User: I have a nanobody against a Planctomycetota protein containing a 3-keto-disaccharide hydrolase domain. How does it sit?

Target: MLRCILLAILATMGSSCLQAGETRTWEGKWNNRKYNTTGPLKCVASSDDSGKWKATFTGLFKGDPFKYEATFQSKPMGKQLNLSGDAVIRGHQYQWTGSMKGNMLNGKYKSNIGYFGAFVLKEKK

Starting nanobody: QLQLVESGGGLVQAGGSMRLSCAASRNFDDFSVGWHRQAPGKQRELVAKIFLESIRYADSVKGRFTISRDNTKNTVYLQMNSLKVEDTAVYYCAARRFMSPEEYWGQGTQVTVSS

Computed backbone of the complex, before any changes:
């Protein structure tokens, strides 16, 4: 990111600075407040230079693995990134908002089937 | 609520094949669905489970049994090949909705493998 930003400042638009962001990993837990259930969750994601993220979420519910792909947008807000995103999981729409601050990735979600809850993830090296 | 009805059980010779069906009373595409079995005097054990693209088998049936799902018929199948006498049990279908603690069970179907 910094290399591309520096090159764009010093050069015309369309220079050769085209890089995907590094892949980052966060791990923690999800919860579902409709049912008071919880489980582990992992996010592996990377961003482009416009603040768009592509992510793979994997988790467990009572030993059953699940996986979904999602995109989300980040917007700088002081010392954190404010996040918004959506996903289709098992044919149902989920929407979420959250933040990245320090090594934490947190979100709150709701779905069209009445599920709502949160996830709290901590970055891994 | 969800109701599950198993069918397809019966008597079969060792080495034979049999297909079990688990029919749901409504769409259950977002449910984890598993086949369990209980032999007389034994604890009930998971045989096979399907949840989205994830499929898992007990070691004792791997390579012989295949779980599959037809969402247009609200049905999950267990194809059982190369049957052994130790496969004799009551087979149960169970389903649990994603993130829900609630689990639904059928009444079971008897499978008897004769030598």
């Amino acid at each position: 990111m910094l290399r591309c930003i520096l090159l764009a400042i010093l050069a015309t638009m369309g220079s050769s600075c085209l890089q995907a962001g590094e892949t980052r990993t966060w791990e923690g837990k999800w919860n579902n407040r409709k049912y008071n259930t919880t489980g582990p969750l992992k996010c592996v994601a990377s961003s482009d230079d416009s603040g768009k993220w592509k992510a793979t979420f994997t988790g467990l519910f009572k030993g059953d693995p699940f996986k979904y792909e999602a995109t989300f947008q980040s917007k700088p807000m002081g010392k954190q990134l404010n996040l918004s995103g959506d996903a289709v999981i098992r044919g149902h729409q989920y929407q979420w908002t959250g933040s990245m601050k320090g090594n934490m990735l947190n979100g709150k979600y709701k779905s069209n089937i009445g599920y709502f809850g949160a996830f709290v993830l901590k970055e891994k090296k | 609520q969800l109701q599950l009805v198993e069918s397809g059980g019966g008597l079969v010779q060792a080495g034979g094949s049999m297909r079990l069906s688990c029919a749901a009373s409504r769409n259950f595409d977002d449910f984890s669905v598993g086949w369990h079995r209980q032999a007389p005097g034994k604890q009930r054990e998971l045989v096979a489970k399907i949840f989205l693209e994830s499929i898992r088998y007990a070691d004792s049936v791997k390579g012989r049994f295949t779980i599959s799902r037809d969402n247009t018929k609200n049905t999950v199948y267990l194809q059982m090949n190369s049957l052994k006498v130790e496969d004799t049990a009551v087979y149960y279908c169970a389903a649990r909705r994603f993130m829900s603690p609630e689990e639904y069970w059928g009444q079971g179907t008897q499978v008897t493998v004769s030598s």

Model: The structures and binding effects here are computed estimates, not measurements. Numbering runs sequentially along each chain, without an antibody scheme.

The binder's CDR3 lies across an aromatic patch. Its F98 meets target F66 and R90, its M99 rests against target W30, N32 and Y115, and its P101 against target Y35 and T37. CDR1 and CDR2 face target D64 and R90, with binder K49 forming a salt bridge to D64.

User: In the first round, is S to T at position 32 an improvement or a regression?

Model: A predicted improvement, making it the current lead. This CDR1 residue trades its hydrogen bond to target D64 for one to target R90, and binder D30 gains contact with target H92. The added methyl may help orient the hydroxyl.

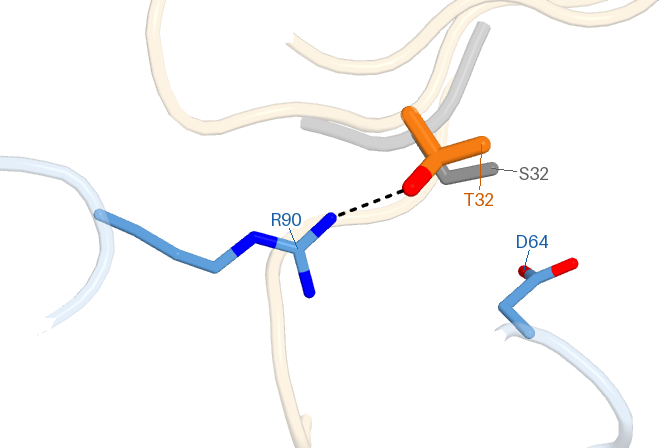
S to T at position 32, with the old side chain gray, the new one orange, and target D64 and R90 blue. Only one of the repeated predictions is pictured each time, with dashes for its possible hydrogen bonds; the description keeps to bonds found in a majority of the models.

User: Is L to D at position 52 likely to make the binder stickier?

Model: Yes, it is predicted to be stickier, and the substitution stays. In CDR2, leucine only grazes target R90, while aspartate brushes target K67 and R90. A negative charge plausibly suits those two positive neighbours.

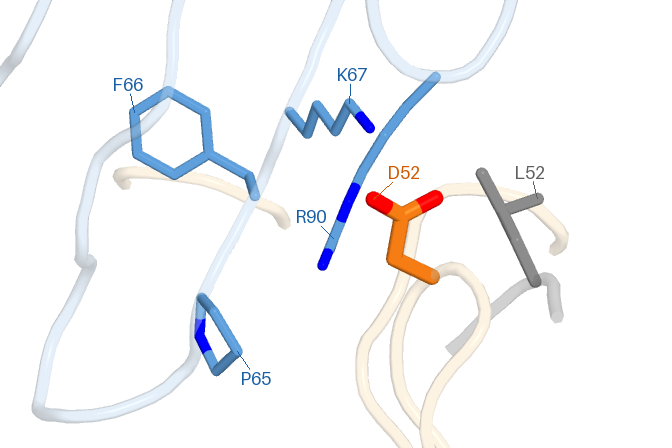
L to D at position 52, near target K67 and R90.

User: How does S to T at position 54 alter recognition?

Model: Predicted recognition is about the same, so the current lead keeps serine. Its faint contact with target P65 disappears, apparently at little cost.

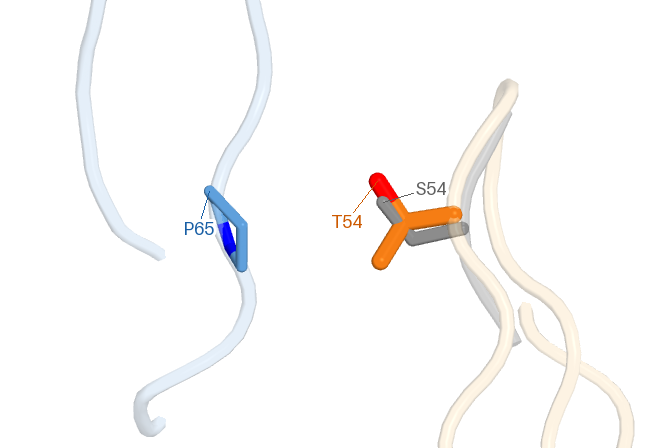
S to T at position 54, near target P65.

User: After R to E at position 97, does the nanobody bind more or less avidly?

Model: Less avidly, the prediction suggests, so arginine stays. From CDR3 it skims target F61, H92, I113 and Y115, whereas glutamate skims Y35, F61 and Y115. Shorter reach or reversed charge may matter, but such light contacts cannot settle which.

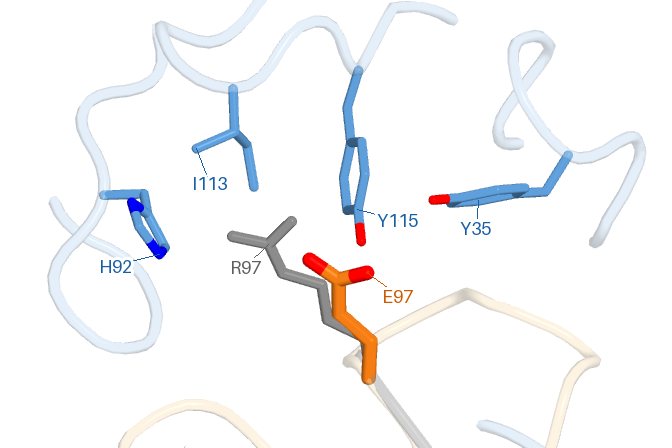
R to E at position 97, near target Y35, H92, I113 and Y115.

User: Does S to K at position 100 make the binder stick better?

Model: Yes, predicted binding improves, and lysine joins the current lead. Both side chains lie against target Y35. Lysine's longer carbon chain may cover the ring better, though it gains no new partner.

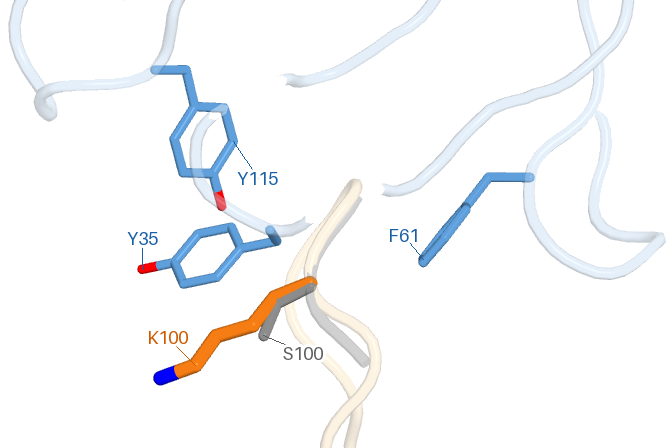
S to K at position 100, near target Y35.

User: Would you class P to T at position 101 as affinity-enhancing, affinity-reducing or neutral?

Model: Strongly affinity-reducing in the prediction, so proline stays. Threonine leaves target Y35 and T37 for K62, and binder F98 loses target F61. New contacts, including a salt bridge from binder R96 to target D64, do not compensate. Proline's rigid ring probably holds CDR3 in shape.

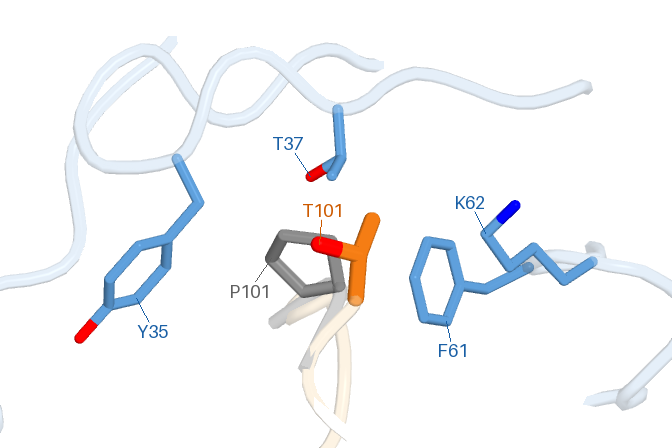
P to T at position 101, near target Y35, T37 and K62.

User: Is R to A at position 96 an improvement or a regression over the current lead?

Model: A predicted regression, and it is dropped. Arginine lies against target F61 and K62, while alanine makes no lasting contact. Removing the positive charge beside K62 comes with new bonds to that lysine from binder P101 and E103, but the lost packing seems to matter more.

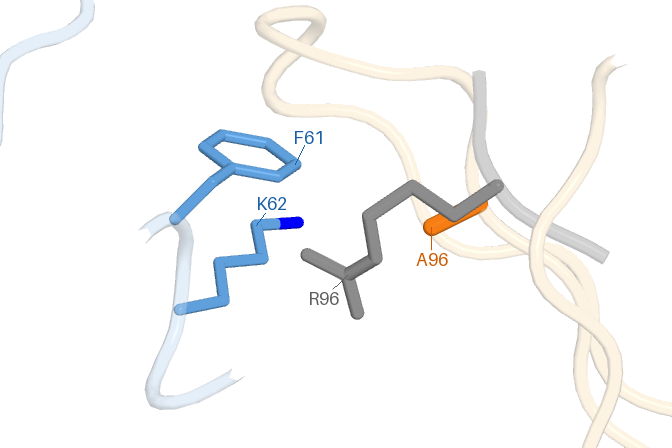
R to A at position 96, near target F61 and K62.

User: Is M to W at position 99 likely to make the binder stickier?

Model: No, it is expected to be far less sticky, so methionine remains. It nestles against target W30, N32 and Y115, with a backbone hydrogen bond to target T37. The tryptophan variant cannot be placed reliably, perhaps because its bulky, rigid ring does not fit.

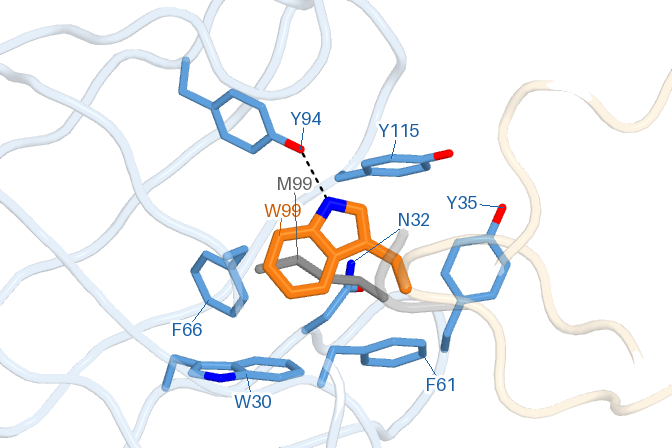
M to W at position 99, near target W30, N32 and Y115.

User: How does R to S at position 97 change recognition?

Model: Predicted recognition worsens, and the current lead stands. Serine still brushes target F61 and Y115 but loses H92 and I113, although binder K100 gains contact with Y115. Since serine is neutral, glutamate's earlier result probably involves more than its negative charge.

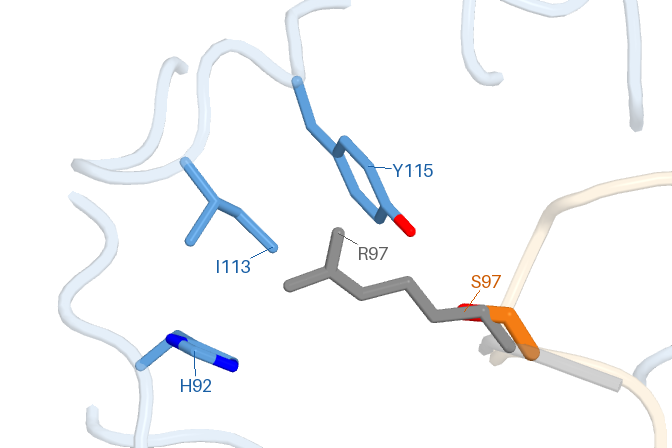
R to S at position 97, near target H92, I113 and Y115.

User: This round pairs K to I at position 49 with R to G at position 97. Is binding more or less avid?

Model: Far less avid, as modelled, and neither is kept. Isoleucine cannot form lysine's salt bridge to target D64. Glycine retains only a glancing contact with target F61 and may loosen CDR3, where F98 loses F61. The cost cannot be divided between the substitutions.

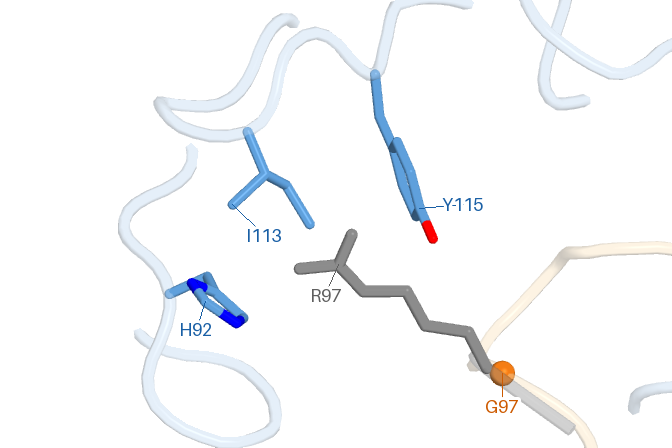
R to G at position 97, near target H92, I113 and Y115.

User: Does K to R at position 49, with R to W at position 96, make the binder stick better?

Model: No, predicted binding is worse, and both are dropped. Binder R49 keeps the salt bridge to target D64 and adds a hydrogen bond to the backbone of target G63, while binder W96 still meets target F61 and K62. Elsewhere, binder D30 loses target H92 and binder F51 loses target P65, so the pair may shift the wider fit.

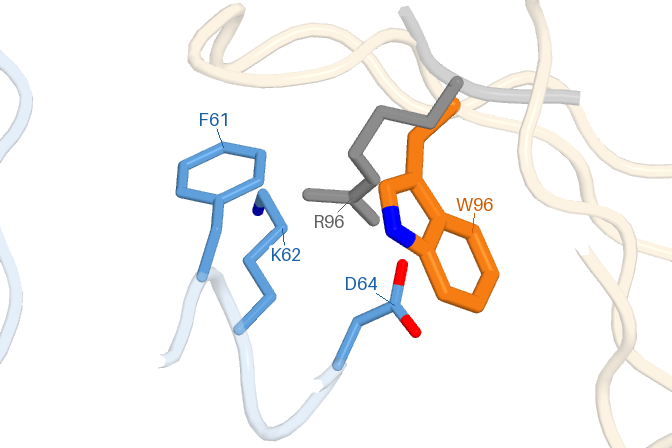
R to W at position 96, near target F61, K62 and D64.

User: How would you classify D to I at position 29 together with T to R at position 32?

Model: Affinity-enhancing in the prediction, and both enter the current lead. Binder D29 has no stable contact, whereas isoleucine rests on target R90. Position 32 swaps its hydrogen bond to R90 for a salt bridge to target D64. Binder D30 and R96 also gain salt bridges to R90 and D64 respectively, though a few other contacts go. Better charge pairing is a plausible reason, but neither substitution is tested alone.

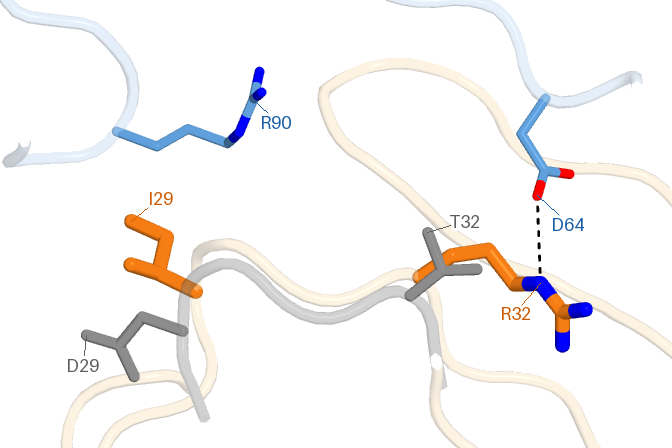
D to I at position 29 and T to R at position 32, near target D64 and R90.

User: Is M to N at position 99 an improvement or a regression?

Model: A large predicted regression, so methionine stays. No dependable binding arrangement emerges. Short, polar asparagine probably cannot replace methionine's hydrophobic packing against target W30 and Y115.

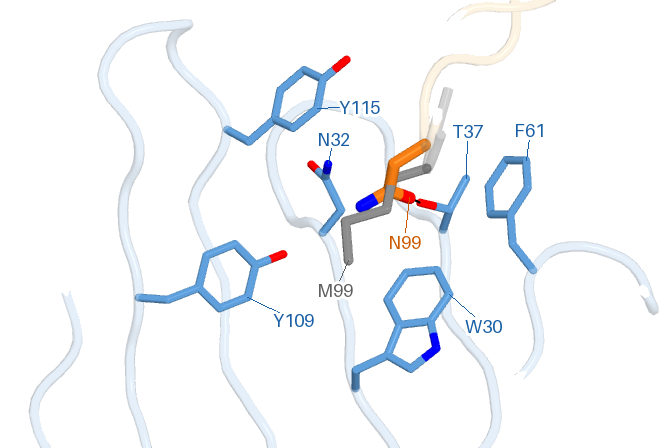
M to N at position 99, near target W30, N32 and Y115.

User: Is M to V at position 99, with K to I at position 100, likely to make the binder stickier?

Model: No, it is predicted to be much less sticky, and neither carries forward. Both positions keep their target partners, but binder F98 loses its backbone hydrogen bond to target Y115, binder P101 leaves target Y35, and binder D30 loses its salt bridge to target R90. Two adjacent side chains that branch near the backbone may distort the loop, though either could be responsible.

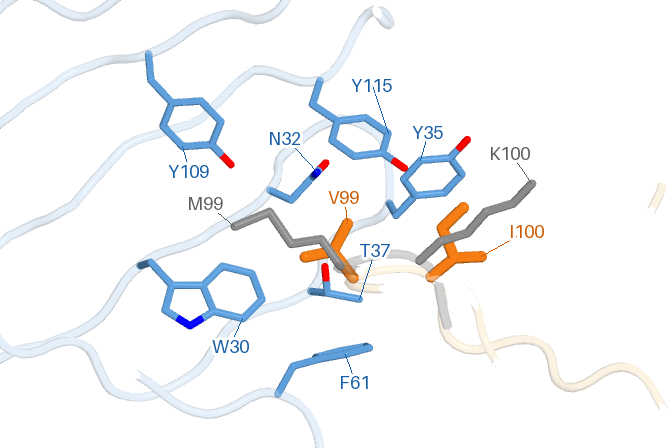
M to V at position 99 and K to I at position 100, near target W30, Y35 and Y115.

User: How does F to E at position 98 alter recognition?

Model: Computed recognition worsens sharply, and phenylalanine stays. Its ring lies against target F66 and R90, with a backbone hydrogen bond to target Y115. With glutamate, the binder's placement is uncertain. Despite the positive R90 nearby, this site seems to need a hydrophobic ring more than a countercharge.

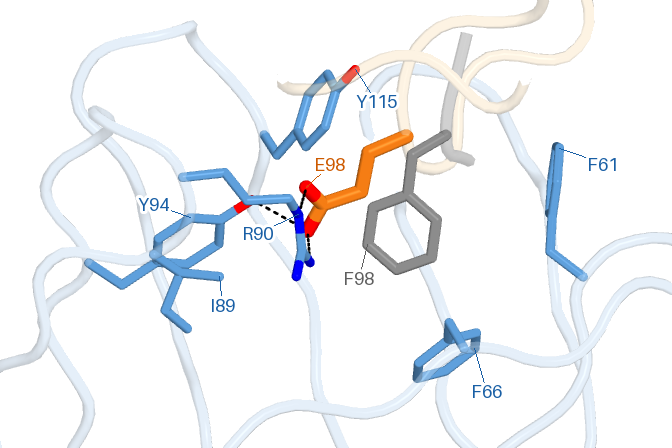
F to E at position 98, near target F66, R90 and Y115.

User: After F to L at position 51 and R to Y at position 97, is binding more or less avid?

Model: Far less avid by prediction, leaving the current lead unchanged. Binder F51 presses against target R90, while leucine only skims target P65, F66 and R90. Tyrosine rests on target Y115 but gives up the hydrogen bond that binder R97 now makes to target H92. Binder D52 also loses its bond to the backbone of target K67. Either substitution could drive the decline.

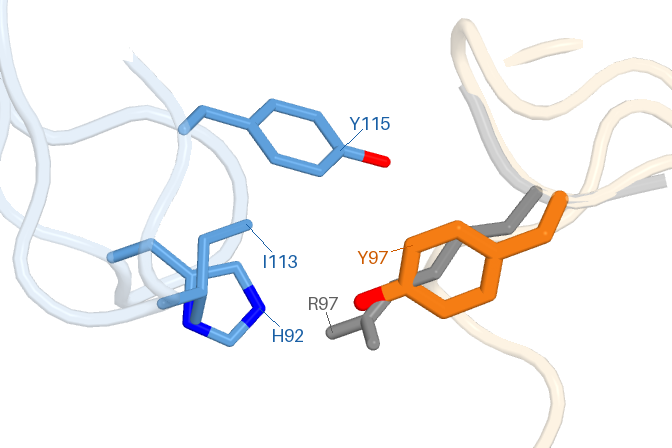
R to Y at position 97, near target H92 and Y115.

User: Which design ranks best overall?

Model: The one carrying I29, R32, D52 and K100. Its predicted binding is far better than the start's, and its interface is modelled with confidence.

Best design: QLQLVESGGGLVQAGGSMRLSCAASRNFIDFRVGWHRQAPGKQRELVAKIFDESIRYADSVKGRFTISRDNTKNTVYLQMNSLKVEDTAVYYCAARRFMKPEEYWGQGTQVTVSS

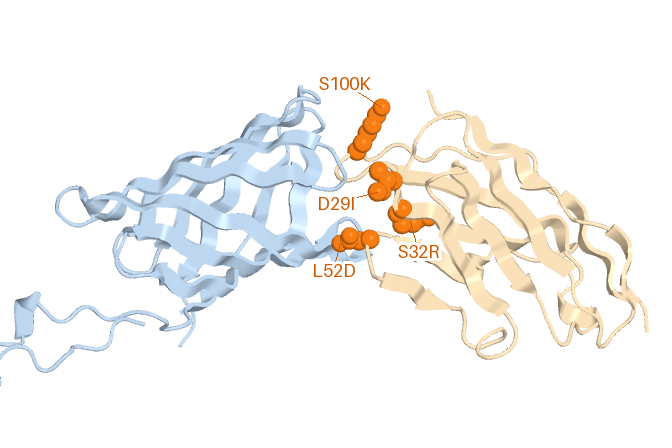
The final complex, with the target pale blue, the binder pale orange, and side chains that differ from the start as orange spheres.

User: What does this target want from a binder?

Model: The predictions favor a CDR3 fitted closely to the aromatic patch: a ring at 98 against target F66 and R90, flexible methionine at 99 against target W30 and Y115, and lysine at 100 and proline at 101 over target Y35. Arginine is preferred at both 96 and 97.

Around that core, they favor complementary charges. Binder R32, K49 and R96 pair with target D64, while binder D30 and D52 pair with target R90, which binder I29 and F51 also cover.

They argue against a bulky ring or short polar residue at 99, an acid at 98, threonine in place of proline at 101, and shortening either arginine at 96 or 97.